# A nanobody against a DUF3870 domain-containing protein

The target, a DUF3870 domain-containing protein from Bacillales, or possibly one domain of it: MKTDDTILVTGFAQGPKGTTVYETYKTIGVVLVINTKTGVIEDAQFTVLTDLMDTYISSLVRGYDTKDGIAPLLEKVKKHCLVPSQGAVVQAIRSAWDRYQESRIKV

The starting nanobody (VHH): EVQLVESGGGLVQPGRSLTLSCAASGFTSSSALMGWYRQAPGKQRELVAAILKKIIHLADSVKGRFTISRDNAKNSIYLQMNSLRPEDTALYYCAAIDMLTPEEYWGQGTQVTVSS

Co-folded model of the target and the binder:
Amino acid sequence: MKTDDTILVTGFAQGPKGTTVYETYKTIGVVLVINTKTGVIEDAQFTVLTDLMDTYISSLVRGYDTKDGIAPLLEKVKKHCLVPSQGAVVQAIRSAWDRYQESRIKV
Amino acid sequence: EVQLVESGGGLVQPGRSLTLSCAASGFTSSSALMGWYRQAPGKQRELVAAILKKIIHLADSVKGRFTISRDNAKNSIYLQMNSLRPEDTALYYCAAIDMLTPEEYWGQGTQVTVSS
Repeated sequence: MKTDDTILVTGFAQGPKGTTVYETYKTIGVVLVINTKTGVIEDAQFTVLTDLMDTYISSLVRGYDTKDGIAPLLEKVKKHCLVPSQGAVVQAIRSAWDRYQESRIKV
Repeated sequence: EVQLVESGGGLVQPGRSLTLSCAASGFTSSSALMGWYRQAPGKQRELVAAILKKIIHLADSVKGRFTISRDNAKNSIYLQMNSLRPEDTALYYCAAIDMLTPEEYWGQGTQVTVSS
């Protein structure tokens, strides 16, 4: 059986204290759909962000080839997303990536 | 109180269609990651389909046969299952992650049996 299986992973991070995200929602979440055969992030969507922020940041993430690890993507997000919740956005992505890495490790 | 209530399962012949429904209460489903998992006897539970805002994901084994949709007015999601095969026989669970809390919720499941 040949599959081009994707996996769906979630990641979460606490918003910075003193921001609207923290005071209202406490956490920022992300969903990543990753193609396990190619290693490409096929889709991404964030929670609690405005539609514009979600659309923009997700567009930076979608299509990223994870063969070089996640760090180049995180640096891209830091460079292009100059917002108070940037750290939480980056950490949510890292959290989802760690979940994906854990699911692929045998023994 | 959060509830997920599945309906629409049943016994059908191969090649036929079924529509599963999942009605959510206690949270607004449009902001939740919602989806369908299935578990056949002796197998691990597997993700079949998921929906969050703009993302729709379908497992490779059901692409082209199944679709997932959301009706925000009814706070519900649906799984349209066409061209059913015996290997689709399973207990189908509706699941949700309220991405704000975050908390995970599960329905009780609805049985789909595809048999001659």

The site lies mostly on the target's β-strands, where nonpolar L8, F12, V31 and V33 mix with polar T6, D43 and Q45. Loops and a helix carrying D54, T55 and S58 border it. Numbering is sequential along each chain and follows no antibody scheme.

All structures and outcomes here are computed predictions, and none is a measurement. Each design is compared with its parent, the best design so far, and replaces it only if computed binding goes up.

## CDR2 and the strand around target Q45

Binder K54, in CDR2, hydrogen-bonds to target T55. What does K54→R do?

Computed binding goes up, and this design becomes the parent. Arginine gives up T55 but forms a salt bridge with target D54 and hydrogen bonds to S58 and the A44 backbone, while its own backbone bonds to Q45. Its broad guanidinium group probably links helix and strand well enough to offset the nearby positive charge of target R62.

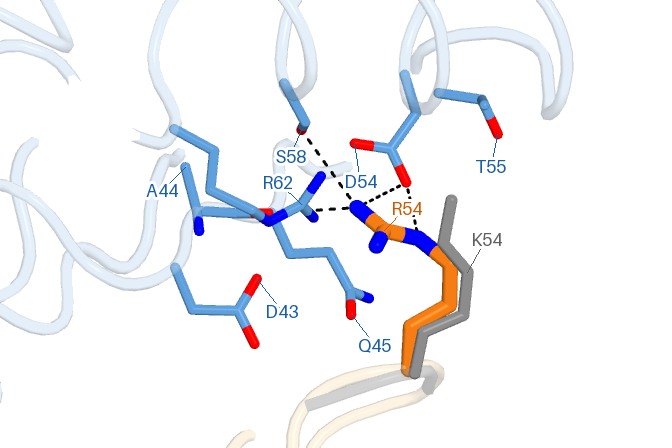
K54→R, with the old side chain gray, the new one orange, and target residues including A44, D54 and S58 blue. Here and below, any dashes link polar atoms that lie close in one sampled model; a bond that most other predictions lack is treated as absent in the text.

Binder S31, in CDR1, has no steady contact, while I55 rests against target V31, D43, A44 and Q45. How does S31→N with I55→L fare?

It raises computed binding sharply, and both substitutions are carried forward. N31 finds no lasting partner, and L55 keeps isoleucine's neighbors and its backbone hydrogen bond to Q45. Leucine's shape may fit better, but the contacts do not explain the gain, and neither substitution can be credited alone.

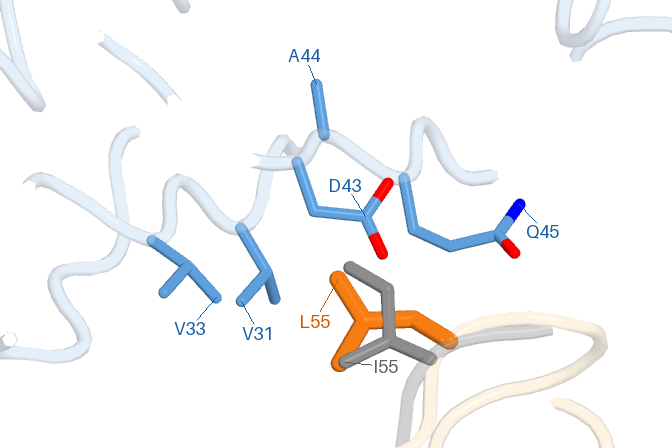
I55→L among target V31, V33, D43, A44 and Q45.

With binder L55 on that patch and H57 against target L8, what follows from L55→N and H57→Q?

Computed binding falls a long way, and the nanobody can no longer be placed reliably on the target. Losing leucine's nonpolar surface is a plausible cause, though the change at 57 may contribute.

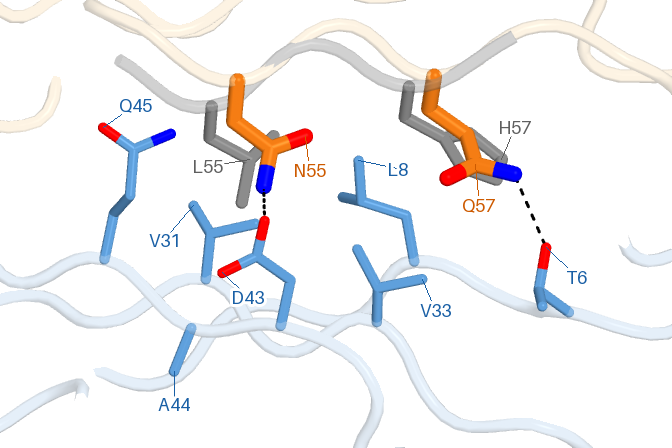
L55→N and H57→Q, shown with target L8, V31, V33 and Q45.

In the parent, binder R54 pairs with target D43 and D54, while I97, in CDR3, only grazes T10 and F12. What about R54→K with I97→E?

The pair lowers computed binding. K54 keeps only the backbone bond to target Q45, whereas E97 hydrogen-bonds to T10 and lies against T10 and F12. The cost could come from losing arginine's network, from placing a charge beside an aromatic ring, or from both.

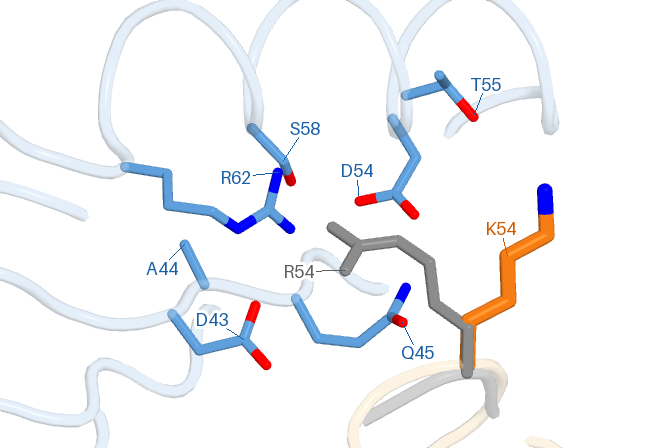
R54→K beside target D43, Q45, D54 and S58.

## The strand from target T6 to F12

Does the light contact of binder I97 with target T10 and F12 matter when the only substitution is I97→T?

Computed binding holds about level, so the parent keeps isoleucine. Threonine still brushes F12, which suggests that little depends on isoleucine's extra nonpolar bulk.

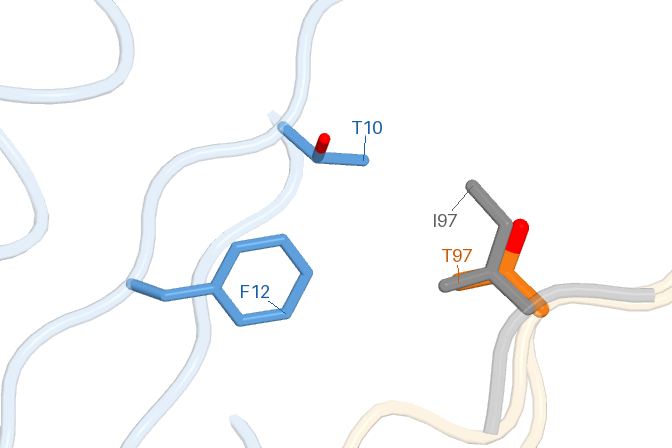
I97→T near target T10 and F12.

Binder S29 has no regular partner on the target, and H57 leans on target L8. Where do S29→H and H57→Y take the design?

Computed binding rises, making this the new parent. Y57 lies across target T6, L8 and V33 and hydrogen-bonds to the T6 backbone, while H29 makes no steady contact. Binder N31 also now touches target T47 and bonds to the V48 backbone. Tyrosine looks the likelier contributor, but an indirect effect of H29 on CDR1 cannot be excluded.

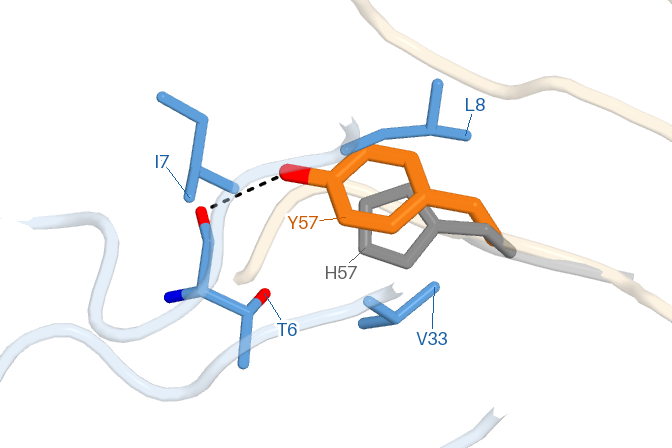
H57→Y beside target T6, I7, L8 and V33.

Binder Y57 now covers target T6, L8 and V33. What happens with Y57→N, which keeps a polar group on a smaller side chain?

There is a steep drop in computed binding. Asparagine still meets L8 and V33 but loses T6, hydrogen bond included. It is probably too short to reach that backbone and too polar to cover the nonpolar side chains well.

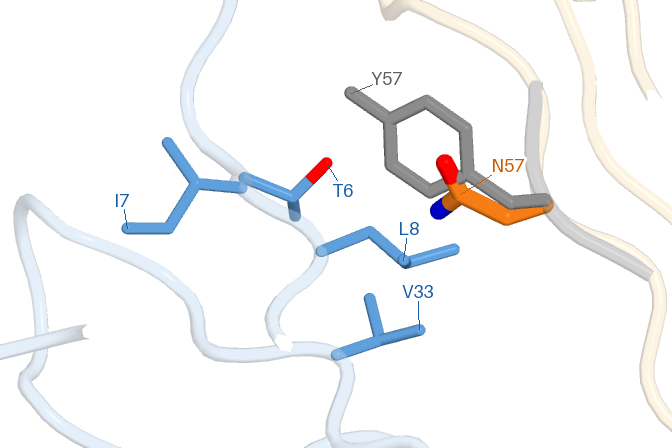
Y57→N with target T6, I7, L8 and V33.

## CDR2 across the sheet and helix

Binder R54 bridges to target D43 and D54, and L55 sits among V31, V33, D43, A44 and Q45. What comes of R54→L together with L55→N?

Computed binding goes far down, and no dependable arrangement of the complex emerges. A nonpolar residue now stands where acids favored a charge, and a polar one where valines met leucine, so either mismatch could be responsible.

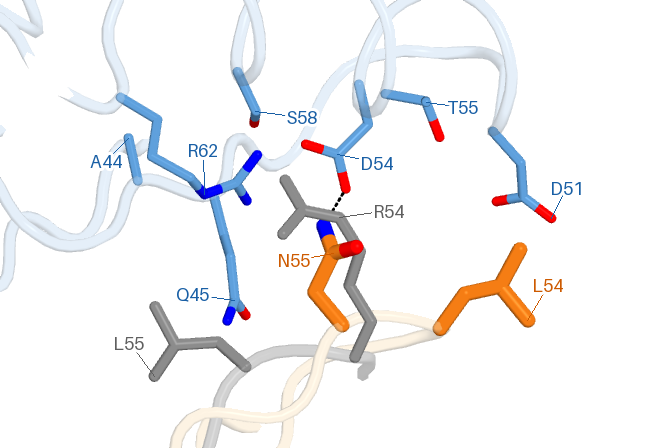
R54→L and L55→N, shown with target A44, Q45, D54 and S58.

Suppose binder Y57, with its bond to the target T6 backbone, gives way to a purely nonpolar side chain. How does Y57→L do?

It sends computed binding sharply down. Of tyrosine's partners, leucine keeps only L8, and new contacts from binder L33, L52 and M99 do not compensate. Nonpolar character alone seems insufficient without the ring's reach and its hydroxyl.

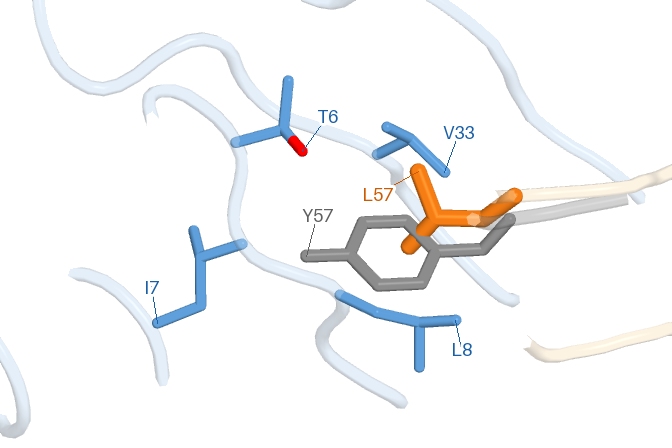
Y57→L alongside target T6, I7, L8 and V33.

Binder R54 engages target D43, A44, D54 and S58 through its side chain, and Q45 through its backbone. What is the effect of R54→P?

Computed binding declines. Proline rests on Q45 but makes none of those polar interactions. The likely reason is that it has neither a charged group nor a backbone NH to offer.

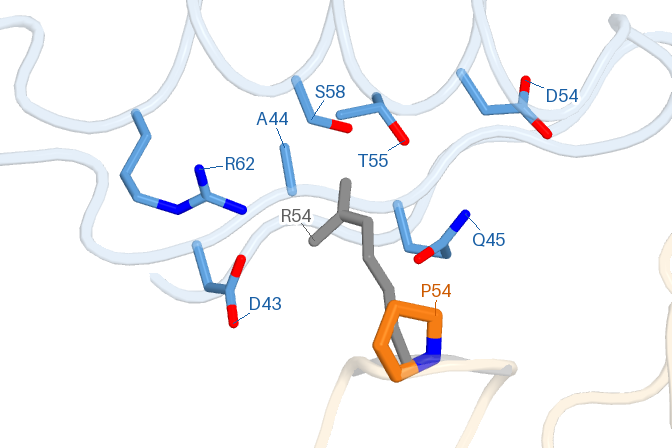
R54→P near target D43, Q45, D54 and S58.

## The bordering loops and the central strands

Binder N31 contacts target loop residues T47 and V48, and L52 lies against Q45. How do N31→D and L52→Q change things?

Together they bring a large fall in computed binding. D31 loses its hold on the loop, and Q52 trades packing against Q45 for a backbone hydrogen bond to it. Aspartate lacks asparagine's side-chain donor, which may explain the lost bond to V48, but the share of each substitution is unknown.

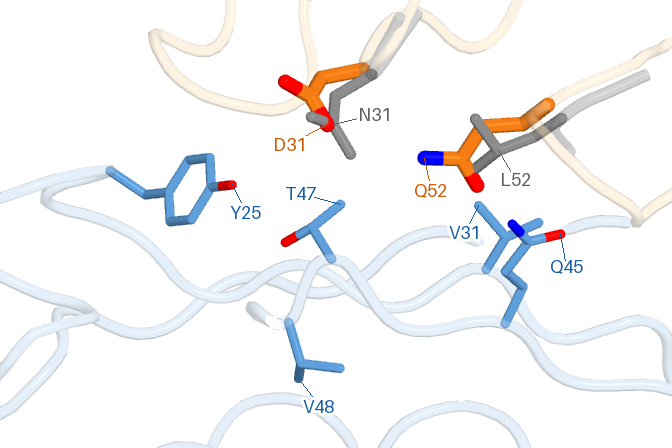
N31→D and L52→Q with target V31, Q45, T47 and V48.

Binder L55 fills the patch by target V31 and V33, while A59 scarcely reaches D4. Which way does L55→H with A59→K move computed binding?

It moves far down, even though K59 forms a salt bridge with target D4 and H55 hydrogen-bonds to D43. Histidine loses V31, V33 and A44, and binder N31 lets go of the target loop. The added polar contacts apparently cannot repay the lost packing, although the two substitutions are not separated here.

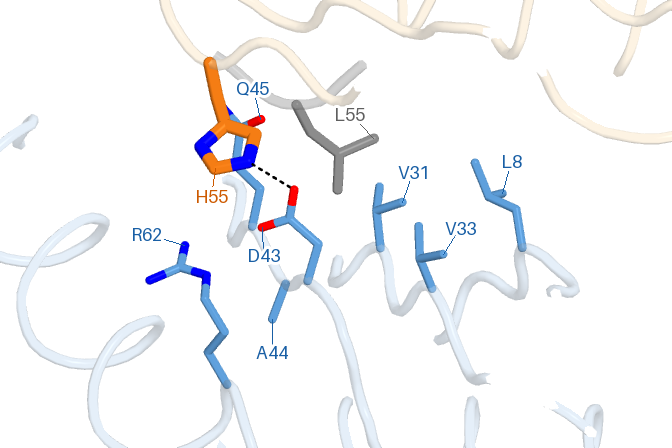
L55→H among target V31, V33, D43 and Q45.

Binder P102, in CDR3, sits against target F12, and L55 against the two valines. What results from L55→Y with P102→A?

Computed binding drops heavily, leaving the complex too uncertain for contacts to be read. Crowding at 55 or a looser CDR3 might be the cause, and this design cannot distinguish them.

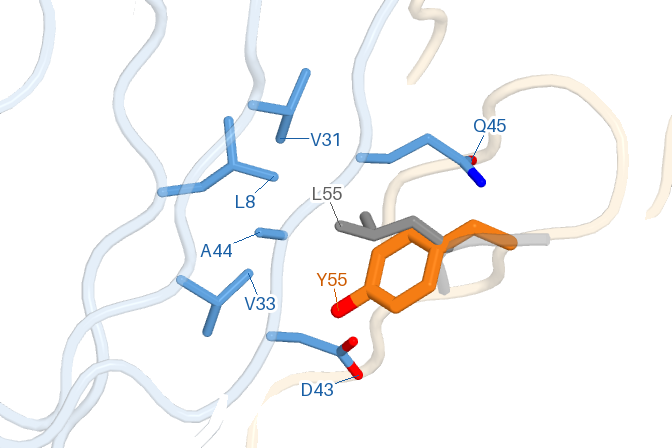
L55→Y, shown with target L8, V31, V33 and Q45.

What if binder R54, the partner of target D43, D54 and S58, takes a branched nonpolar side chain through R54→I?

Computed binding goes down. Isoleucine preserves the backbone bond to target Q45 but none of the side-chain interactions. Since it has the backbone NH that proline lacks, the result points to arginine's side chain as the source of the advantage.

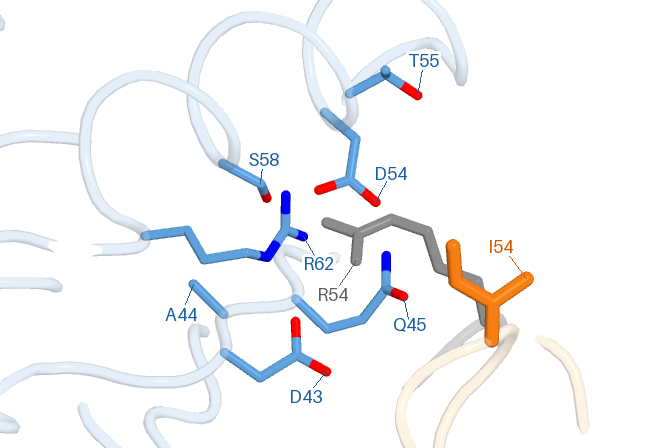
R54→I beside target D43, Q45, D54 and S58.

And what does L55→Y do alone, changing the binder residue against target V31 and V33 while P102 stays?

The fall in computed binding is again large, with no trustworthy placement of the nanobody. Tyrosine at 55 is therefore enough to cause such a loss, probably because its ring is too bulky. The separate effect of P102→A remains unknown.

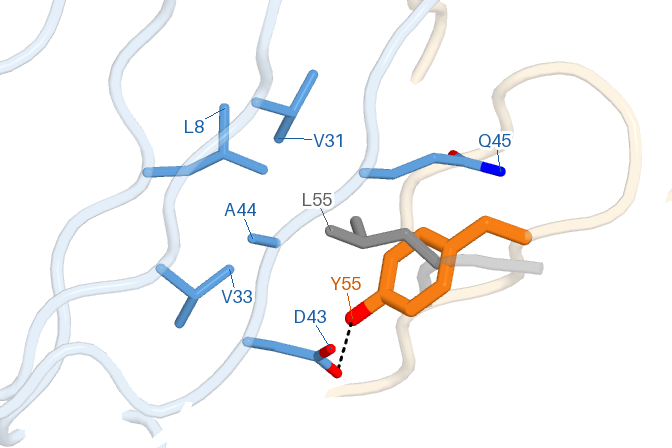
L55→Y with target V31, V33, D43, A44 and Q45.

Binder Y57 spans target T6, L8 and V33, and the backbone of binder L100, in CDR3, hydrogen-bonds to target T27. Where does Y57→H with L100→A lead?

This design has lower computed binding than the parent. H57 stays against L8 and V33 but no longer touches or bonds to T6, and binder N31 loses target T47 and V48. Alanine keeps the backbone bond to T27. The loss of T6 is a plausible cause, since it also occurs with asparagine and leucine at 57, but L100→A may share in the cost.

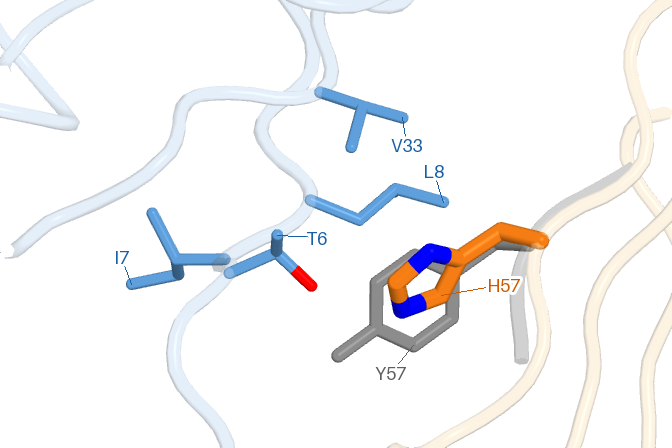
Y57→H beside target T6, I7, L8 and V33.

## The interface as a whole

The best design carries S29→H, S31→N, K54→R, I55→L and H57→Y. Its computed binding is far above that of the start, and its interface is predicted with confidence.

Its sequence: EVQLVESGGGLVQPGRSLTLSCAASGFTHSNALMGWYRQAPGKQRELVAAILKRLIYLADSVKGRFTISRDNAKNSIYLQMNSLRPEDTALYYCAAIDMLTPEEYWGQGTQVTVSS

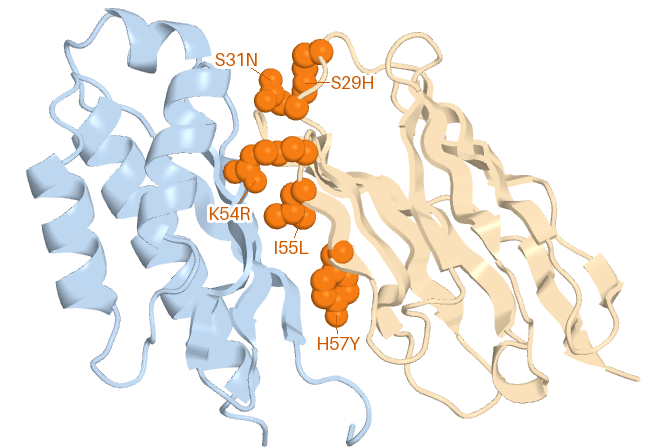
The final complex, with the target pale blue, the binder pale orange and the side chains that differ from the start as orange spheres.

The predictions favor an interface carried by binder positions 54, 55 and 57 in CDR2. At 54 they favor arginine, which reaches target D43, D54 and S58 while its backbone bonds to Q45. At 55 they favor a medium-sized aliphatic side chain, leucine in the best design, against target V31 and V33. At 57 they favor tyrosine, which covers target L8 and V33 and bonds to the T6 backbone.

Around this core, binder N31 meets target T47 and V48, and binder L52 meets Q45. The predictions support keeping both, though the evidence comes from paired substitutions. Binder M99 and P102 cover target F12 but are not tested alone, and position 97 tolerates threonine.

The predictions argue against lysine, isoleucine or proline at 54, polar or aromatic residues at 55, and smaller side chains at 57. They also caution against trading central nonpolar packing for a salt bridge at the rim.